User: How can a nanobody cover a site where greasy and polar side chains alternate along exposed strands, with charged residues in the loops alongside? The target is a DUF2479 domain-containing protein.

Target sequence: MQTIKRDIYVTKNVLQAPIEVTEGTNSIALEFDIKDYTIPGTAAAVVYSMCTRTMAEPNKALAEVDGNTITIIPSESFFHAGQNVMQIRVIDGDSKLISFNIIVKCTGKMRFGDEEEEKQTTLVEQLLKRFGNYEAELKDVRKGFAGESYDTAGEAVRKQIESVNQKVDKIETISTKEIDAI

Starting nanobody: QVQLQESGGGLVQAGGSLRLSCTTSGFTSDNDIMSWFRQAPGEEREFVGAIMGLDGSLDYADSVKGRFTISRDNAKNTFYLQMNSLKTEDTAVYYCAKLGFSFPDGPLEVEKYWGQGTQVTVSS

Predicted starting complex, target first:
Amino acid sequence: MQTIKRDIYVTKNVLQAPIEVTEGTNSIALEFDIKDYTIPGTAAAVVYSMCTRTMAEPNKALAEVDGNTITIIPSESFFHAGQNVMQIRVIDGDSKLISFNIIVKCTGKMRFGDEEEEKQTTLVEQLLKRFGNYEAELKDVRKGFAGESYDTAGEAVRKQIESVNQKVDKIETISTKEIDAI
Amino acid sequence: QVQLQESGGGLVQAGGSLRLSCTTSGFTSDNDIMSWFRQAPGEEREFVGAIMGLDGSLDYADSVKGRFTISRDNAKNTFYLQMNSLKTEDTAVYYCAKLGFSFPDGPLEVEKYWGQGTQVTVSS
């Protein structure tokens, strides 16, 4: 996956080269490093995209936030042929940061027959998918090393650590006995 | 409240030129997108072009690229469409539109404003 990186300033509107993509691409990450504002650890970020040709409602992507870096992987239909305008919004409680416009030039794709256009997912759908992925990951953690099942992830970790500690104690006891027998 | 008013429409011969103006009644920000659309009788409304962003980035429909030029004068709150080498198929009602992102109390949506339209007729 290729990553396109941009430095973003929110206290001043800095002229930046447009981001260039091809319509229908879904294997590129866009990574934005916020230079003049500290993103709180509790903040969420959403990136909006609007094609200037359609006057349609903006597409929305739930972003990953890591420190001051905001990352999205645009879906196939996040940008449309022509010029698109993105805006980053960082939300933390009642605080809202809104970036200046980021220009994306999208080259149209070659179409073959009656291709079906991807529908944009809502933010709610994106959140539900993310929570579903987290739930699946936690279910996997509840499976023990030897195939045991645990009721919670915390129990899985504690019980398995306890088992390892018991084995370590047993090895130390055996070694002490062997040394002392000489 | 934002209101948009087009002017400069009229009758022109094929190959001629015409300049449309769109004046806004509210102040626009650098984040606003100003667009021209057109609609011929019995046809869908068609994108013509837009100007956006701080640098005045431009986008044009393929059918008008090279013939039409969009510009703005922020001091006058005015947005222009210069139409050169006009063809009979350019005959339509031309609308200006404003899209703004910064809305203090709304949901996460844009504000959309349309003008009333101005008739452009290109005779052969």

Model: It has to shield the nonpolar surface from water while finding partners for any polar groups it buries. All structures and outcomes here are computed, and none rests on a binding measurement. Numbering is sequential along each chain and follows no antibody scheme. Each mutant is compared with the parent, the best design so far.

User: What does p.Leu108Gln do in the binder's CDR3?

Model: Leu108 rests against the target's Tyr48 and Arg89. The mutant comes out about level in the prediction, so the parent stays. Gln108 only grazes the target's Glu57 and Lys60, which suggests that the leucine's packing contributes little in this setting.

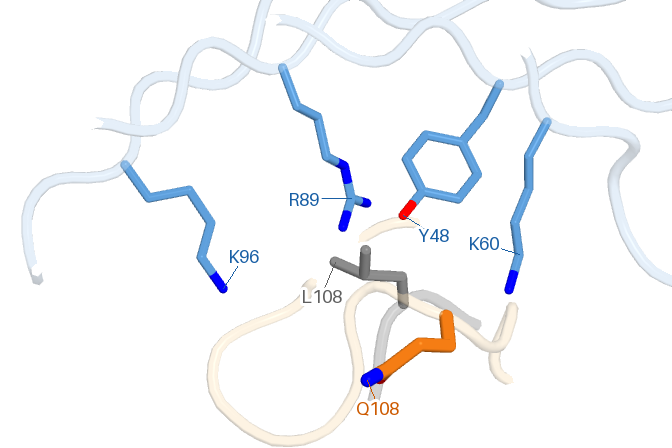
The p.Leu108Gln site, with the old side chain gray, the new one orange, and target Tyr48, Lys60, Arg89 and Lys96 blue. Throughout, dashed lines are the polar contacts of just the one model drawn; a bond that most other predictions lack is treated as absent in the text.

User: And p.Val110Thr, in the same loop?

Model: Val110 touches the target's Met50 and Pro58. Predicted affinity is essentially unchanged, and valine is kept. Threonine has nearly the same branched shape and meets the same residues, which probably explains why its hydroxyl is tolerated.

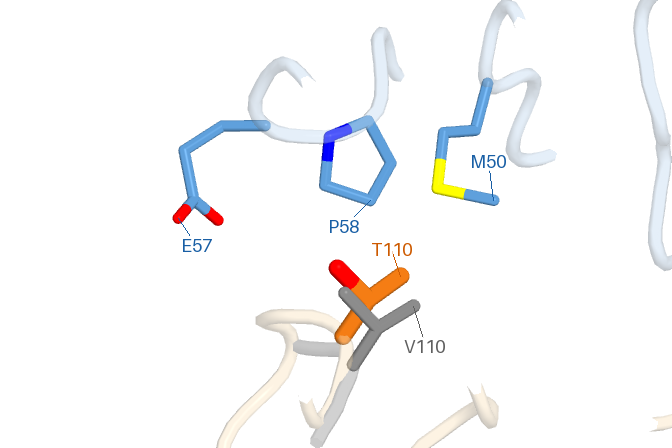
The p.Val110Thr substitution beside target Met50, Glu57 and Pro58.

User: What about p.Asp59Ser in CDR2?

Model: Asp59 forms a salt bridge with the target's Arg53, hydrogen bonds to its Thr52 and the backbone of its Gln83, and lies against that glutamine. The mutant shows a large predicted loss. No reliable pose emerges, but a short, neutral serine presumably cannot replace the carboxylate in that network.

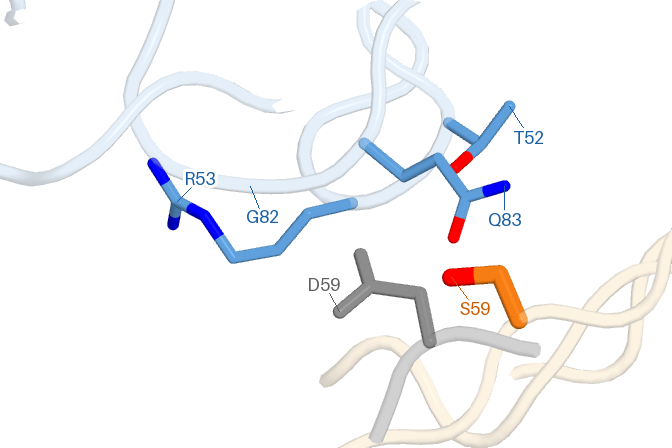
The p.Asp59Ser substitution with target Thr52, Arg53, Gly82 and Gln83.

User: How does p.Asp30His + p.Asp59Tyr fare?

Model: Asp30, in CDR1, has no lasting target contact, while Asp59 holds the polar network just described. The pair comes out far behind in the prediction, with no dependable binding geometry. Losing the Asp59 carboxylate is a plausible cause, though the histidine may share the blame.

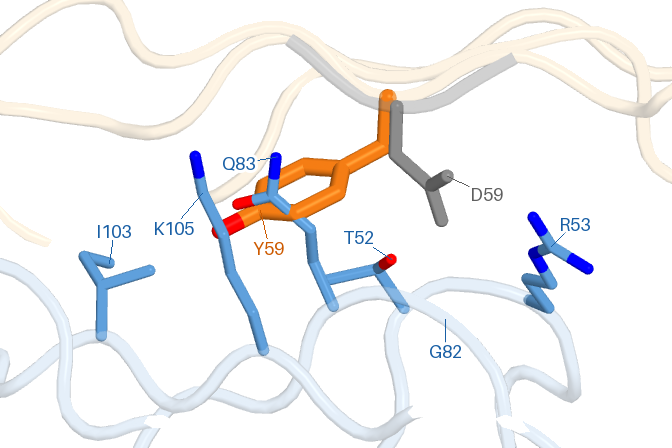
The p.Asp59Tyr substitution, laid onto the parent's pose, with target Thr52, Arg53, Gln83 and Lys105.

User: What happens with p.Asn31Pro in CDR1?

Model: Asn31 lies against the target's Phe100 and Asn101, and its hydrogen bonds to Asn101 involve the backbones of both residues. Proline is expected to reduce affinity. The pose is uncertain, but proline lacks a backbone NH and a side-chain amide, and it stiffens the loop, so it probably disrupts that pairing.

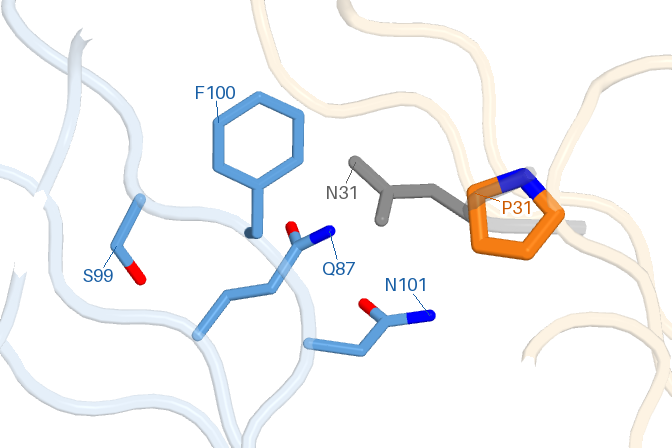
The p.Asn31Pro substitution near target Gln87, Ser99, Phe100 and Asn101.

User: And p.Asp59His?

Model: This replaces the aspartate that engages the target's Thr52, Arg53 and Gln83. The mutant is far inferior by the score and cannot be placed with confidence. Histidine can hydrogen bond, but like serine and tyrosine it offers Arg53 no negative charge, which may be their common shortcoming.

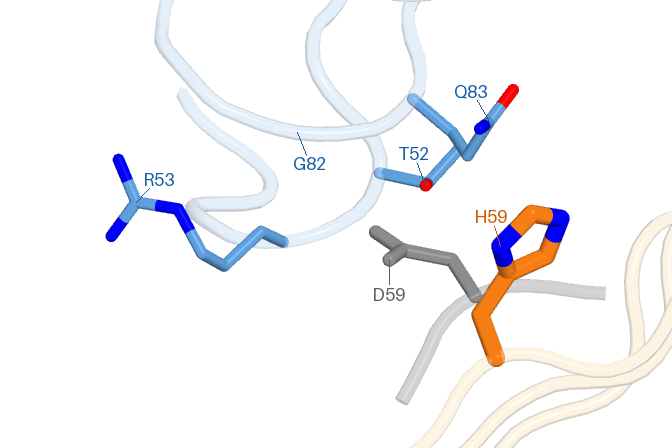
The p.Asp59His substitution among target Thr52, Arg53, Gly82 and Gln83.

User: What comes of p.Asp105Tyr + p.Val110Trp in CDR3?

Model: Asp105 has no consistent partner, and Val110 touches the target's Met50 and Pro58. This mutant outperforms the parent in silico, and both substitutions carry forward. Tyr105 finds no stable contact, whereas Trp110 keeps valine's partners and adds the target's Tyr48, Val85 and Gln87. Elsewhere, binder Asp30 and Ser57 gain hydrogen bonds to target Asn13 and Gln83 respectively, and binder Leu54 reaches target Val14, although binder Lys112 loses its salt bridge to target Glu57. The broad indole probably helps by covering more of the strands, but this pair cannot separate its effect from the tyrosine's.

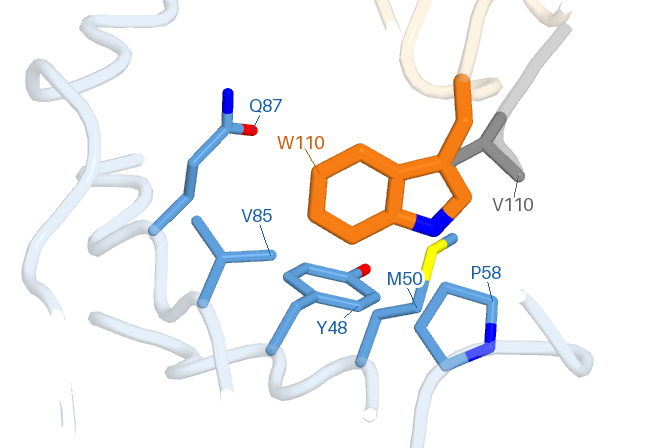
The p.Val110Trp substitution with target Tyr48, Met50, Pro58, Val85 and Gln87.

User: From that parent, what about p.Asn31Met + p.Leu108Trp?

Model: Asn31 touches the target's Phe100 and hydrogen bonds with its Asn101, while Leu108 leans on target Arg89 and bonds to it through the backbone. The result is a predicted loss. Met31 meets the target's Asn13 and Phe100 without bonding to Asn101, and Trp108 moves to target Ile98. Binder Phe103 picks up Phe100, but binder Asp30 and Leu54 lose contacts around Asn13. Nonpolar bulk seems a poor exchange for those interactions, though neither substitution is tested alone.

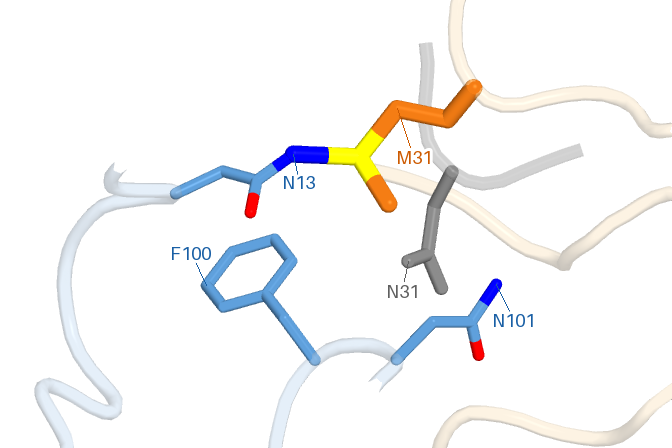
The p.Asn31Met substitution beside target Asn13, Phe100 and Asn101.

User: What does p.Leu54Phe do in CDR2?

Model: Leu54 nestles against the target loop of Asn13, Val14 and Leu15. The mutant underperforms in silico. Phenylalanine touches the same residues, so the contacts alone do not explain the difference.

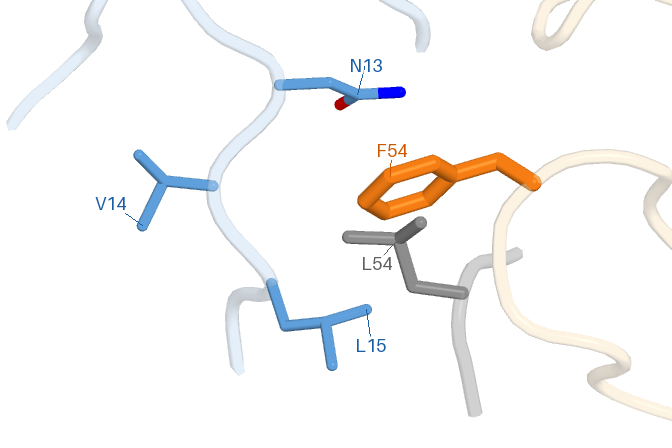
The p.Leu54Phe substitution at target Asn13, Val14 and Leu15.

User: And p.Leu54Tyr?

Model: The starting point is again leucine against that target loop. Tyrosine also comes out behind in the prediction. It retains only Leu15, while binder Asp30 loses its bond to target Asn13, and binder Asn31 lets go of target Phe100 and the Asn101 backbone. Taken together, the aromatic substitutions suggest that this loop accommodates a compact, branched side chain better than a flat ring.

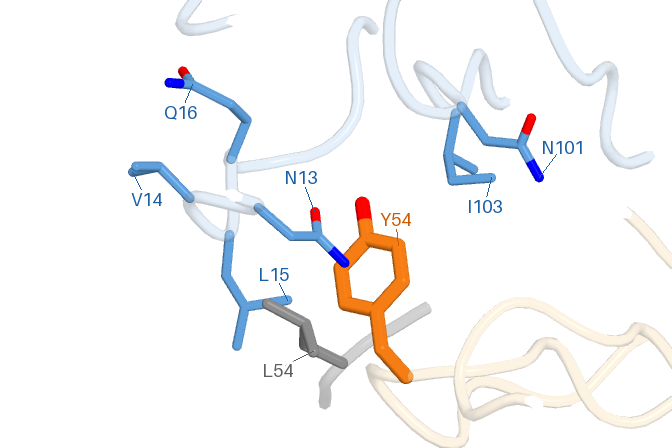
The p.Leu54Tyr substitution with target Asn13, Val14, Leu15 and Asn101.

User: How about p.Asp30Ser + p.Pro104Arg?

Model: Asp30 hydrogen bonds to the target's Asn13, and Pro104, in CDR3, has no persistent partner. The combination is expected to reduce affinity. Ser30 preserves the bond and Arg104 settles on nothing, yet binder Phe37 loses target Arg53, binder Trp110 loses target Val85, and binder Leu108 loses its backbone bond to target Arg89. The effect may be indirect, through loop shape, and cannot be assigned to either substitution.

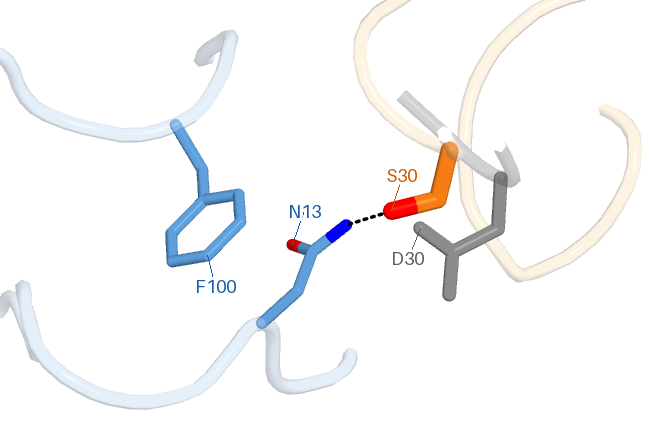
The p.Asp30Ser substitution near target Asn13 and Phe100.

User: What follows from p.Met52Phe + p.Trp110Val?

Model: Met52, in CDR2, contacts the target's Thr52, Gln83 and Ile103, and Trp110 spans the patch around target Met50. The predicted loss is large. Phe52 keeps methionine's partners and adds target Val85, but Val110 reaches only Met50. The contacts that binder Asp30, Leu54 and Ser57 gain alongside the tryptophan also disappear. Uncovering the strands probably matters, although a rigid ring at position 52 could be costly too.

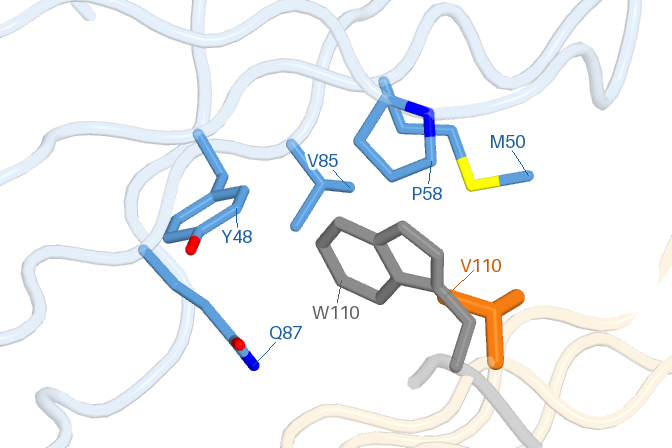
The p.Trp110Val substitution with target Tyr48, Met50, Pro58, Val85 and Gln87.

User: What about p.Pro107Ser + p.Glu109Arg?

Model: Both original CDR3 residues merely brush the target's Arg89. The mutant falls far behind in the prediction and yields no trustworthy pose. Such light contacts hardly account for that. Removing proline might loosen the loop, and reversing the charge near Arg89 might cause repulsion, but both ideas are conjecture.

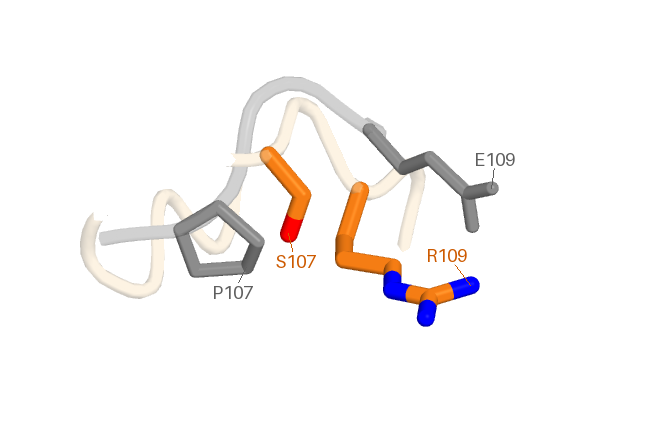
The p.Pro107Ser + p.Glu109Arg substitutions, with no target residue near enough to draw.

User: And p.Trp110Phe on its own?

Model: Trp110 covers the target's Tyr48, Met50, Pro58, Val85 and Gln87. Phenylalanine is inferior by the score. The smaller ring no longer reaches Val85 or Gln87, and binder Asp30 and Ser57 lose their hydrogen bonds. This single substitution suggests that the indole's reach matters beyond simply being aromatic.

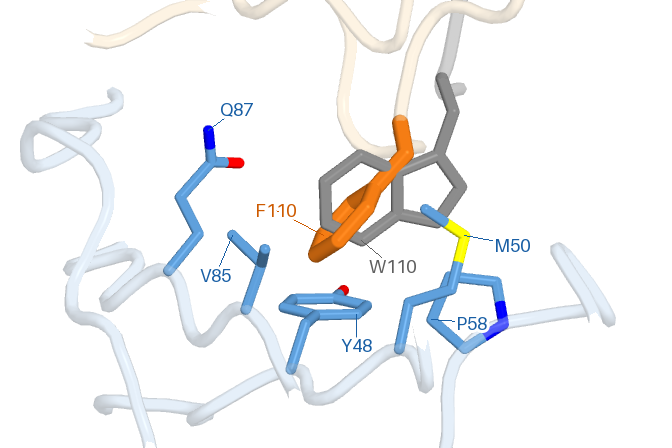
The p.Trp110Phe substitution beside target Tyr48, Met50, Pro58, Val85 and Gln87.

User: What does p.Ile33Val do in CDR1?

Model: Ile33 sits against the target's Val85. The substitution is expected to enhance affinity, and this mutant becomes the parent. Val33 touches target Thr52 instead, while binder Asp30 loses its bond to target Asn13. A shorter side chain may ease crowding, but the contacts offer no clear explanation.

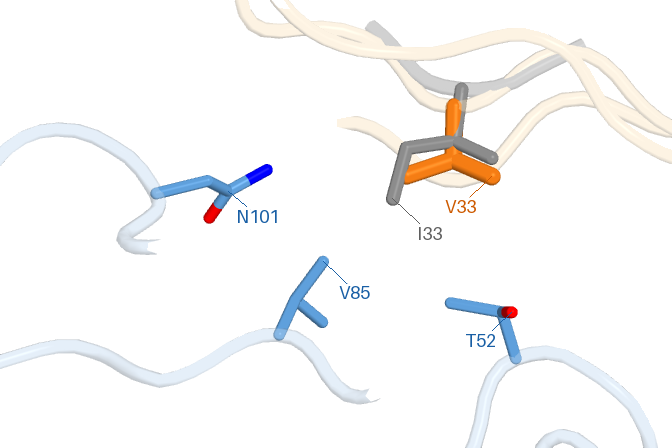
The p.Ile33Val substitution with target Thr52, Val85 and Asn101.

User: How does p.Pro104Gly compare?

Model: Pro104 makes no sustained contact with the target. Glycine brings a predicted gain and is carried forward. Its backbone hydrogen bonds to the backbone of target Ile98. Binder Phe101 and Phe103 leave Ile98, with Phe101 settling on target Met50 and Val85, and binder Asn31 adds a bond to target Asn101. Glycine's flexibility and small size probably let the main chain approach closely. Arginine also has a backbone NH but makes no such bond in its paired mutant, so removing proline may not be enough.

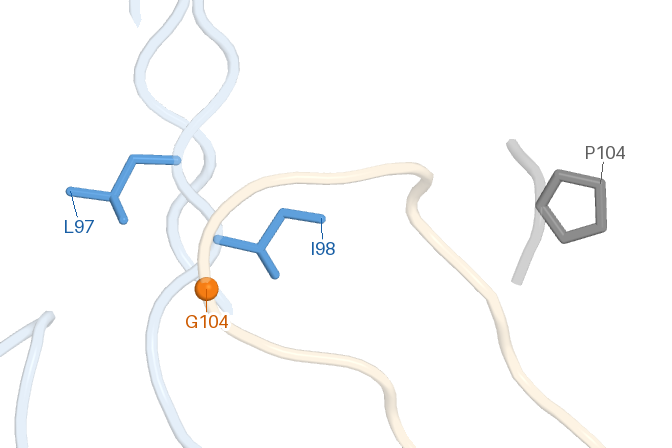
The p.Pro104Gly site, with the old binder laid onto the new pose beside target Leu97 and Ile98.

User: And p.Ser57Tyr in CDR2?

Model: Ser57 hydrogen bonds to the target's Gln83. The mutant underperforms by a wide margin in silico. Tyr57 reaches the target's Leu15 and Ile103 and bonds to its Gln16 backbone, and the pose shifts. Binder Val33 and Met52 gain contacts, but binder Leu58 and Asp59 lose their hydrogen bonds to Gln83, and binder Asp55 leaves Leu15. The bulky ring appears to pull CDR2 out of its polar register.

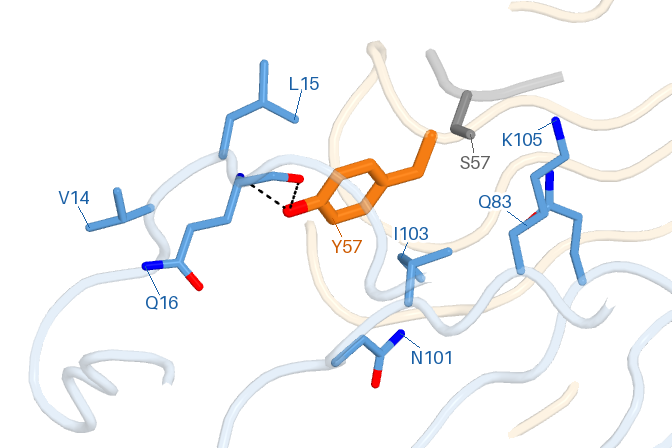
The p.Ser57Tyr substitution among target Leu15, Gln16, Gln83 and Ile103.

User: Which design is best overall?

Model: The one carrying p.Ile33Val + p.Pro104Gly + p.Asp105Tyr + p.Val110Trp. It comes out far ahead of the start in the prediction, with a confidently modelled interface.

Its sequence: QVQLQESGGGLVQAGGSLRLSCTTSGFTSDNDVMSWFRQAPGEEREFVGAIMGLDGSLDYADSVKGRFTISRDNAKNTFYLQMNSLKTEDTAVYYCAKLGFSFGYGPLEWEKYWGQGTQVTVSS

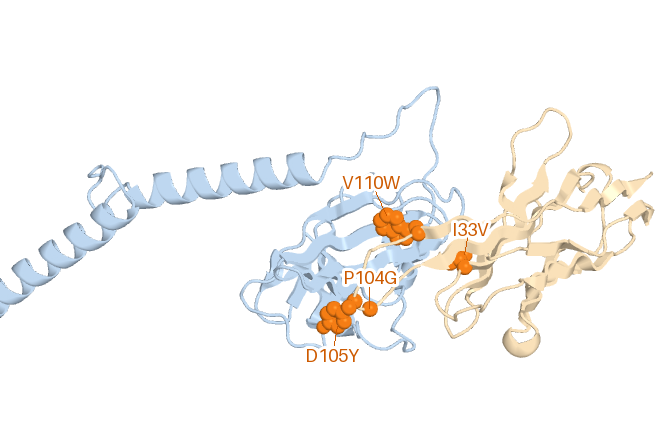
The whole final complex, with the target pale blue, the binder pale orange, and side chains that differ from the start as orange spheres.

User: So what does this target want from a binder?

Model: The predictions favor a polar anchor in CDR2, with Asp59 facing the target's Arg53 and Gln83 and a small Ser57 bonding to Gln83. In CDR1 they favor Asn31, whose amide and backbone suit target Asn101.

For nonpolar cover, they favor a broad Trp110 over the target's Met50 and Pro58, a compact Val33 beside its Thr52, and an aliphatic Leu54 against its Asn13 to Leu15 loop. Binder Phe37, Leu99 and Trp114 also surround target Met55 in the model, though no mutant probes them. In CDR3, Gly104 allows backbone pairing with target Ile98. Binder Tyr105 ends up against target Leu97, but its own contribution is unresolved.

The predictions disfavor removing the charge at binder position 59, aromatic rings at 54, tyrosine at 57, proline at 31 and shrinking Trp110. Binder Met52, Pro107 and Glu109 also seem best retained, although that evidence comes only from paired substitutions.